# Substitutions in a minibinder against a Synergistales DUF3240 protein

The target is a DUF3240 domain-containing protein from Synergistales.

Target sequence: MKFVWIFCNQSIAPEIIELLESIEVDGYTVWRHVLGHHRGCRTHWADAVWPGENWAILVVENAGKAWYLTEELKKMKQRRAIHHAGLRVFVQDGELMV

Starting binder sequence: PSKMEILLEIIEIAEKLVEESGNPELDKLLKMFKAIVADGNPTSEDFRFGYKLFKEFRKKFGGEVDVSDIIKILKKYANQQ

Predicted complex (target, then binder):
Amino acid sequence: MKFVWIFCNQSIAPEIIELLESIEVDGYTVWRHVLGHHRGCRTHWADAVWPGENWAILVVENAGKAWYLTEELKKMKQRRAIHHAGLRVFVQDGELMV
Amino acid sequence: PSKMEILLEIIEIAEKLVEESGNPELDKLLKMFKAIVADGNPTSEDFRFGYKLFKEFRKKFGGEVDVSDIIKILKKYANQQ
Repeated sequence: MKFVWIFCNQSIAPEIIELLESIEVDGYTVWRHVLGHHRGCRTHWADAVWPGENWAILVVENAGKAWYLTEELKKMKQRRAIHHAGLRVFVQDGELMV
Repeated sequence: PSKMEILLEIIEIAEKLVEESGNPELDKLLKMFKAIVADGNPTSEDFRFGYKLFKEFRKKFGGEVDVSDIIKILKKYANQQ
């Protein structure tokens, strides 16, 4: 299985959720109000990674859907000219045990 | 045939069609199957998702590129365990 971690500003989260639903992912988990820091951003520890609320979204999928999702997120980031810290996507391998 | 052997057959057909058409959306779908092969653990859901995407591709580009053989393979294996 692929674990797809999506870190984004709340302003783009609706478009990301719409994408997840359109490709019919098995499920996703959302953490809202997450805090972070990115070097070169004007944030401090108690604030969001950049201005506004940040989300973390986890999607666990097979290789095909995970690959497609990451490609669509790359396209979204480019199309909306999103700052590199405003949308970050990481993929890691993992096993579904239950 | 194994799911891996089926994917390699699809990749072979798709590579020829990409070479002949130069269609960038078909090349994207080809790269998706290559990523599944590289992962080494193809599933029935990979075939089911590929089937969905190739049906949508045919609606948009079917007059330009004939993907009927790929769709037939994907449909056959989309519902196998």

Every structure and every effect on binding described here is computed rather than measured.

## D46→N and K76→L

Binder D46, on helix 3, rests against target N62 and hydrogen-bonds to the backbone of target G64. Binder K76, on helix 4, has no steady target contact. For binding, is D46→N with K76→L one to keep or toss?

Prediction: Toss; binding worsens greatly, and the starting design remains the current lead. The mutant cannot be placed reliably on the target. A disturbed backbone hydrogen bond is a plausible cause, though the two substitutions are not separated here.

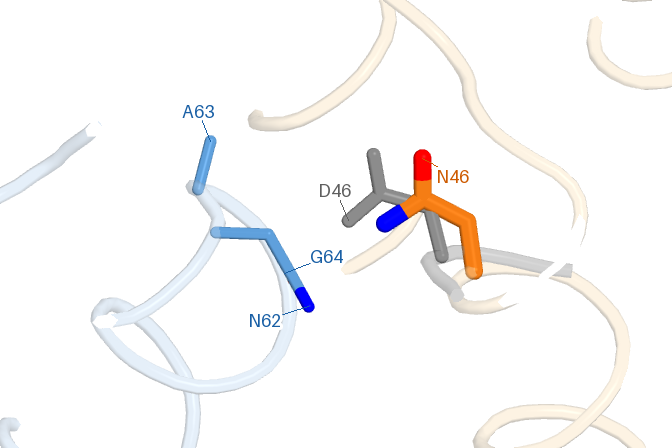
D46→N beside target N62, A63 and G64, with the old side chain gray, the new one orange and target residues blue. These views use one predicted model apiece and draw its polar contacts as dashes; a bond that most other predictions lack is treated as absent in the text.

## T43→N and L53→F

Binder T43, in a loop, grazes target N62, while L53 on helix 3 lies against target Y68. With T43→N and L53→F, does the binder hold on as well as before?

Prediction: No, it holds on far less well. N43 still only brushes N62. F53 touches target Y68 and I23, while binder F49 loses its contact with I23. The added ring may crowd F49, although the loop substitution could also contribute.

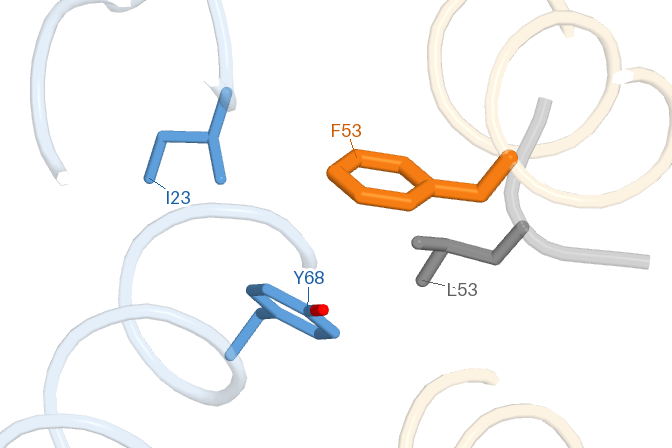
L53→F beside target I23 and Y68.

## F49→A

Binder F49, on helix 3, nestles among target I23, G64, K65 and Y68. What does F49→A do to binding?

Prediction: It severely impairs binding, and no dependable bound arrangement emerges. Alanine's methyl group probably leaves empty much of the space the ring fills.

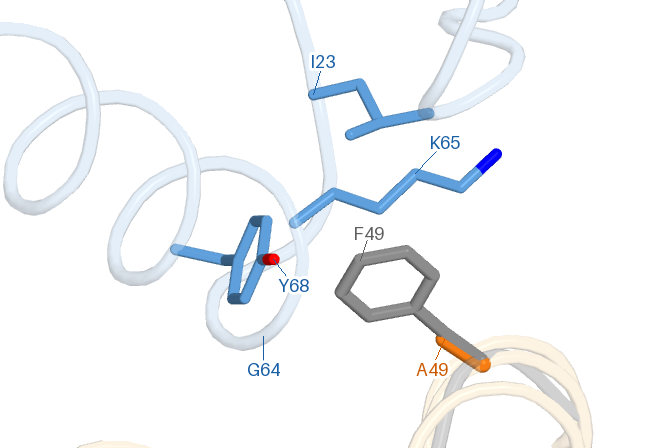
F49→A overlaid on the earlier pose, with target I23, G64, K65 and Y68.

## I36→E

Binder I36, on helix 2, covers target A63 and G64. Keep or toss I36→E?

Prediction: Toss; binding is much worse. The mutant's placement is uncertain, but these small target residues offer no countercharge, so burying a carboxylate against them is probably costly.

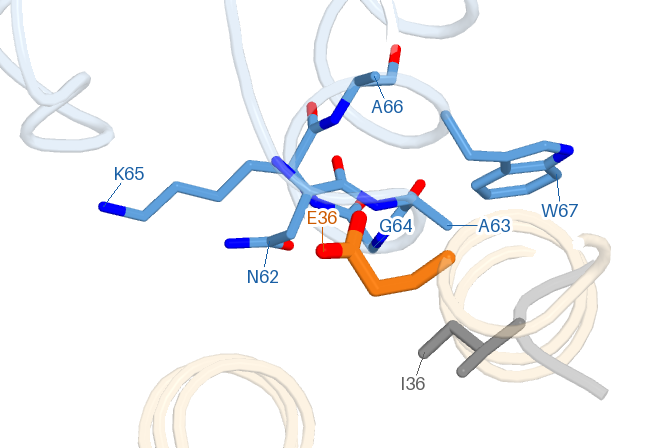
I36→E overlaid on the earlier pose, with target N62 through W67.

## D39→S

Binder D39, on helix 2, forms a salt bridge with target K2, touches A63 and lies near the like charge of D93. Does the D39→S mutant grip the target equally well?

Prediction: No, its grip is far weaker, with no clear binding position. Losing the salt bridge likely outweighs any relief from repulsion by D93.

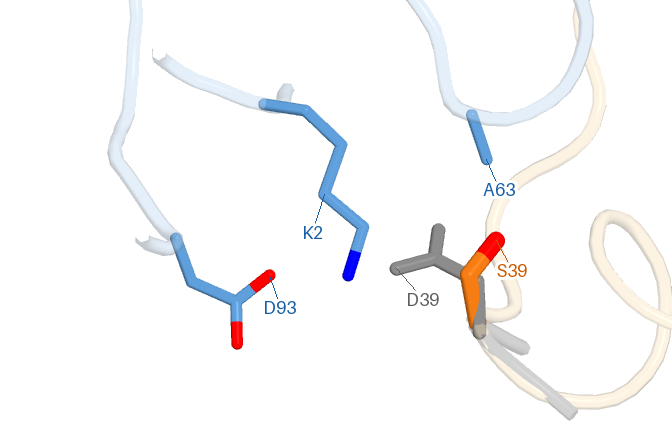
D39→S beside target K2, A63 and D93.

## K52→Q

Binder K52, on helix 3, donates a hydrogen bond to the backbone of target S22. How does K52→Q affect binding?

Prediction: It weakens binding sharply, leaving no trustworthy model of the complex. Glutamine can also donate hydrogen bonds, so lysine's reach or its positive charge near target E24 may be what matters.

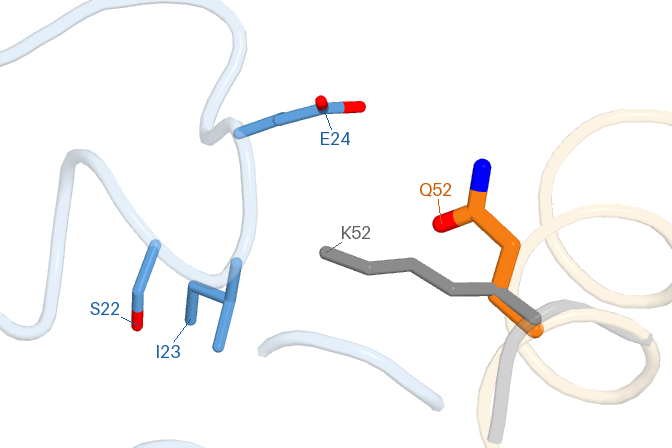
K52→Q overlaid on the earlier pose, with target S22, I23 and E24.

## K31→V

Binder K31, on helix 2, leans on target W67. Is K31→V one to keep or toss?

Prediction: Toss; binding drops steeply. V31 still touches W67, so the contacts alone do not explain the loss. Short, branched valine may cover the ring less well or destabilize the helix.

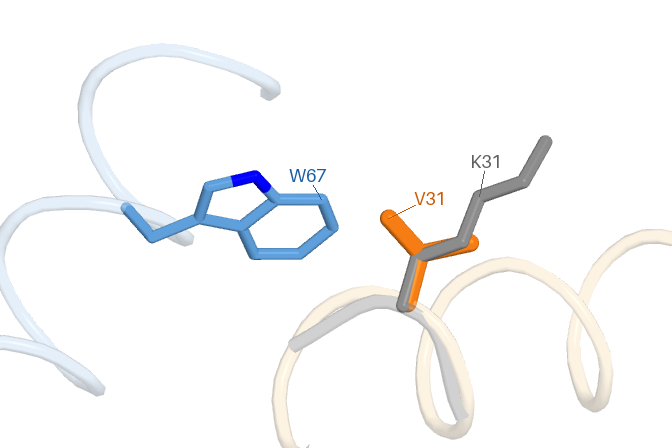
K31→V beside target W67.

## A14→M

Binder A14, on helix 1, makes no lasting contact with the target. Does the A14→M mutant hold on as well as before?

Prediction: Yes, and even better, so it becomes the current lead. M14 has no steady target contact either. Any benefit is presumably indirect, perhaps through fuller packing between the binder's helices.

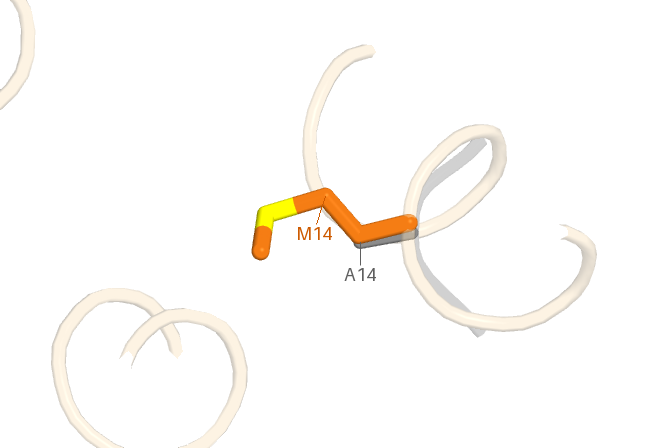
A14→M, with no target residue close enough to draw.

## K28→E and M32→Q

On helix 2, binder K28 touches target W67 and Y68 and forms a salt bridge with E72, near the like charge of K75. Binder M32 lies against target G64, W67 and Y68. What do K28→E and M32→Q do to binding?

Prediction: They greatly impair it, and the mutant has no reliable placement. E28 may repel target E72, while Q32 would bring a polar amide onto an aromatic patch. Either could account for the loss.

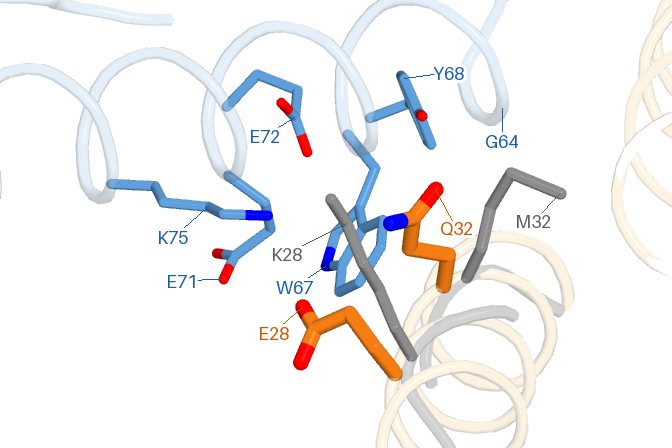
K28→E and M32→Q overlaid on the earlier pose, with target G64, W67, Y68, E71, E72 and K75.

## F49→V

In the current lead, binder F49 still spans target I23, G64, K65 and Y68. Keep or toss F49→V?

Prediction: Toss; binding is far worse, and the bound arrangement is unclear. Valine, like alanine, is nonpolar but smaller than phenylalanine, suggesting that this site needs the ring's size or flat shape.

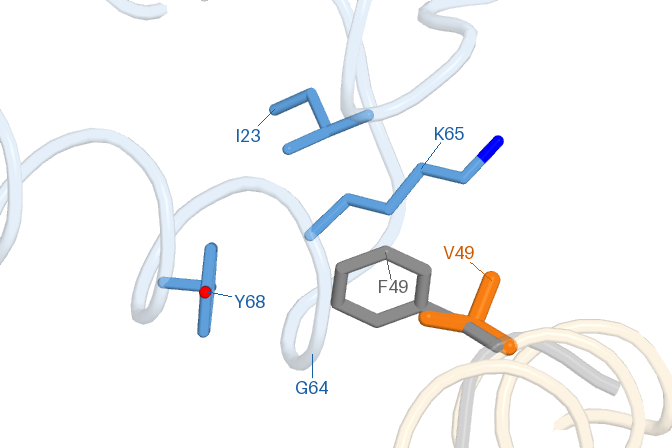
F49→V overlaid on the earlier pose, with target I23, G64, K65 and Y68.

## E45→K

Binder E45, on helix 3, touches target N62 in the current lead. Does the E45→K mutant hold the target as firmly?

Prediction: Yes, about as firmly, but the substitution is not carried forward. K45 keeps the N62 contact and forms a salt bridge with target D26, while binder I36 loses touch with target A63. The gain and loss may offset each other.

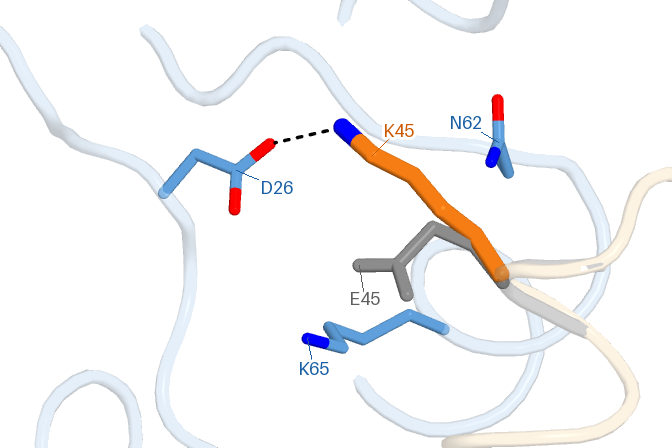
E45→K beside target D26, N62 and K65.

## D46→N

Binder D46 hydrogen-bonds to the backbone of target G64. What does D46→N do to binding on its own?

Prediction: It impairs binding. N46 hydrogen-bonds to target N62 instead, and binder I36 and F49 lose contact with target A63 and G64, respectively. A carboxylate probably suits the exposed backbone NH near the start of this target helix better than a neutral amide does.

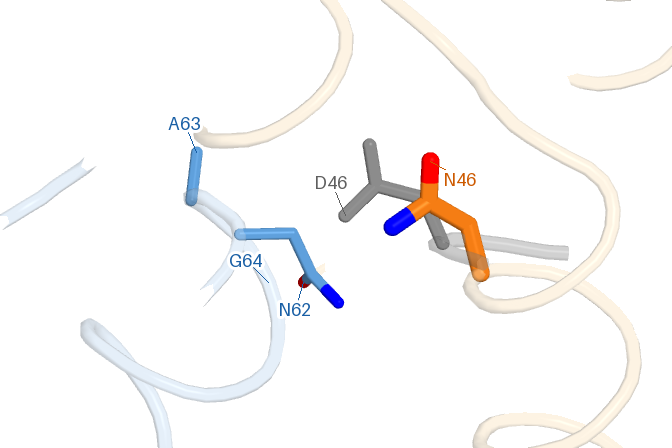
D46→N beside target N62, A63 and G64.

## V37→A

Binder V37 sits on helix 2 without a consistent target contact. Keep or toss V37→A?

Prediction: Keep; binding improves, and A37 joins M14 in the current lead. Alanine gains no steady contact that would explain this. It favors helices more than valine does, and so may stabilize the helix carrying binder I36 and D39.

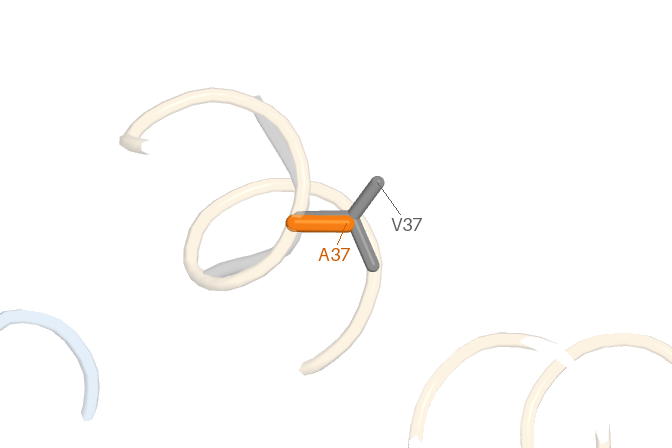
V37→A, with no target residue close enough to draw.

## D46→Q

Binder D46 retains its hydrogen bond to the backbone of target G64 in the current lead. Does the D46→Q mutant hold on equally well?

Prediction: No, far less well, and no convincing complex emerges. Glutamine lacks the charge, as asparagine does, and its extra length may fit the backbone site poorly.

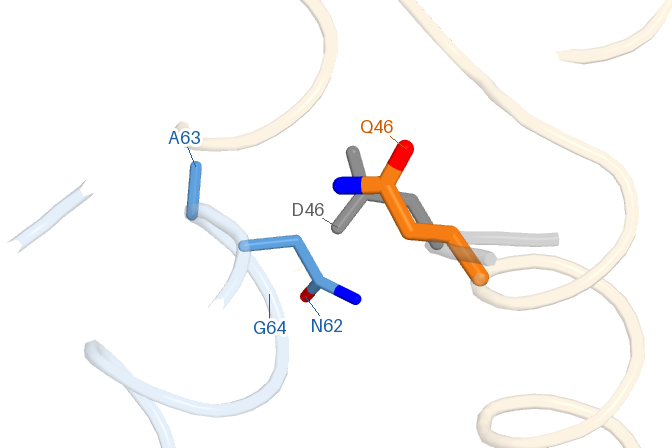
D46→Q beside target N62, A63 and G64.

## M32→L and T43→W

Binder M32 contacts target G64, W67 and Y68, while binder T43 now rests on target N62 and hydrogen-bonds to it. How do M32→L and T43→W affect binding?

Prediction: They weaken it greatly, leaving the binder's position uncertain. Branched leucine may fit less well than flexible methionine, or tryptophan may be too bulky beside N62; the pair does not reveal which.

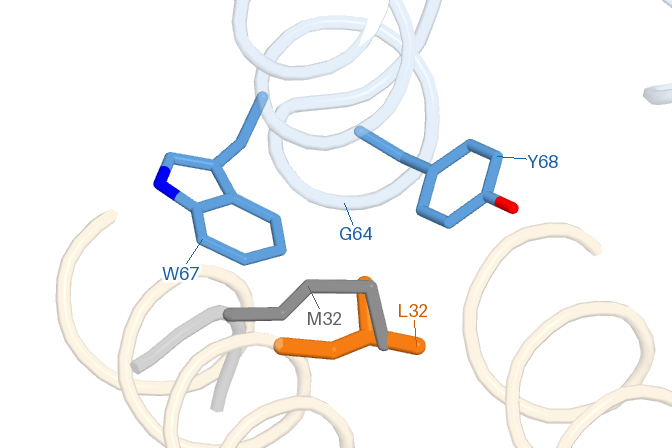
M32→L beside target G64, W67 and Y68.

## M32→L and D39→W

Binder M32 lies across target G64, W67 and Y68, and binder D39 pairs with target K2 while touching A63. Keep or toss M32→L with D39→W?

Prediction: Toss; binding worsens greatly. L32 keeps G64 and W67 but loses Y68. W39 touches target K2, A63, A66, W67 and V91, with a backbone hydrogen bond to K2 replacing the salt bridge.

Elsewhere, binder K52 gains a salt bridge with target E24, but binder K28 loses target W67 and Y68, and binder F49 loses target I23. The new contacts seem not to make up for those lost, and either substitution could be responsible.

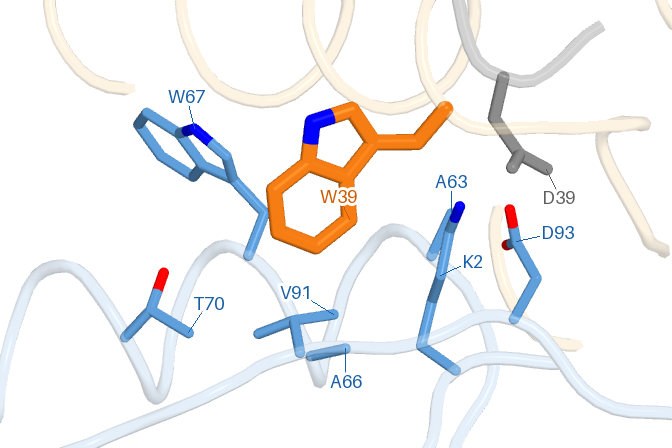
D39→W beside target K2, A63, A66, W67, T70, V91 and D93.

## K28→Y and T43→H

Binder K28 touches target W67 and Y68 and pairs with E72, close to the positive K75. Binder T43 touches and hydrogen-bonds to target N62. With K28→Y and T43→H, does the binder hold on as well as before?

Prediction: Yes, and even better, so both substitutions enter the current lead. Y28 lies against target W67, Y68, E71 and K75 and hydrogen-bonds to E72. H43 touches N62 without the hydrogen bond. Broader packing and less repulsion from K75 may explain the gain, though neither substitution is tested alone.

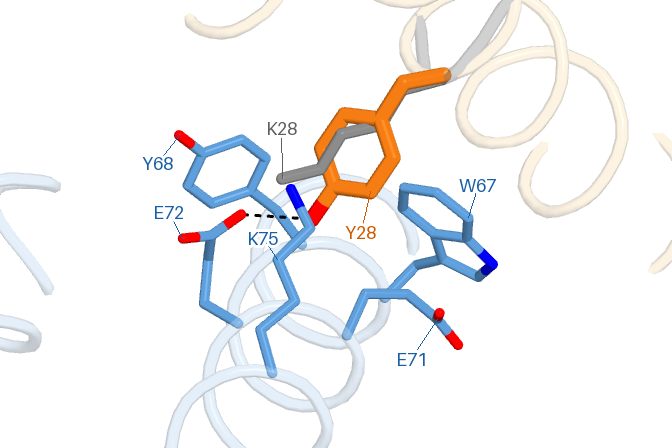
K28→Y beside target W67, Y68, E71, E72 and K75.

## What does this target want from a binder?

The best design overall carries A14→M, K28→Y, V37→A and T43→H, and is predicted to bind far better than the starting design.

Final sequence: PSKMEILLEIIEIMEKLVEESGNPELDYLLKMFKAIAADGNPHSEDFRFGYKLFKEFRKKFGGEVDVSDIIKILKKYANQQ

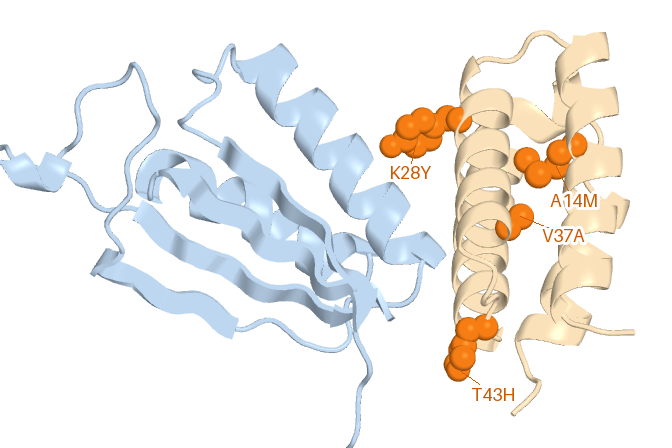
The final complex, with the target pale blue, the binder pale orange and side chains that differ from the start as orange spheres.

The predictions favor covering the target helix that bears A63, G64, W67 and Y68 with binder helices 2 and 3. That means a large ring at binder position 49, nonpolar isoleucine at 36 and long lysine at 31. Binder M32 and L53 also appear worth retaining, although they are changed only in paired substitutions.

Around this patch, the predictions favor aspartate at binder position 46 for the target's G64 backbone, aspartate at 39 for target K2, and lysine at 52 near target S22 and E24. Binder Y28 and H43 are favored as a pair, M14 and A37 seem to help indirectly, and position 45 tolerates either charge.

The predictions argue against shrinking binder F49, putting an acid at 36 or valine at 31, and removing the charge at 39, 46 or 52. They also suggest avoiding added bulk that costs existing contacts with target I23, W67 and Y68.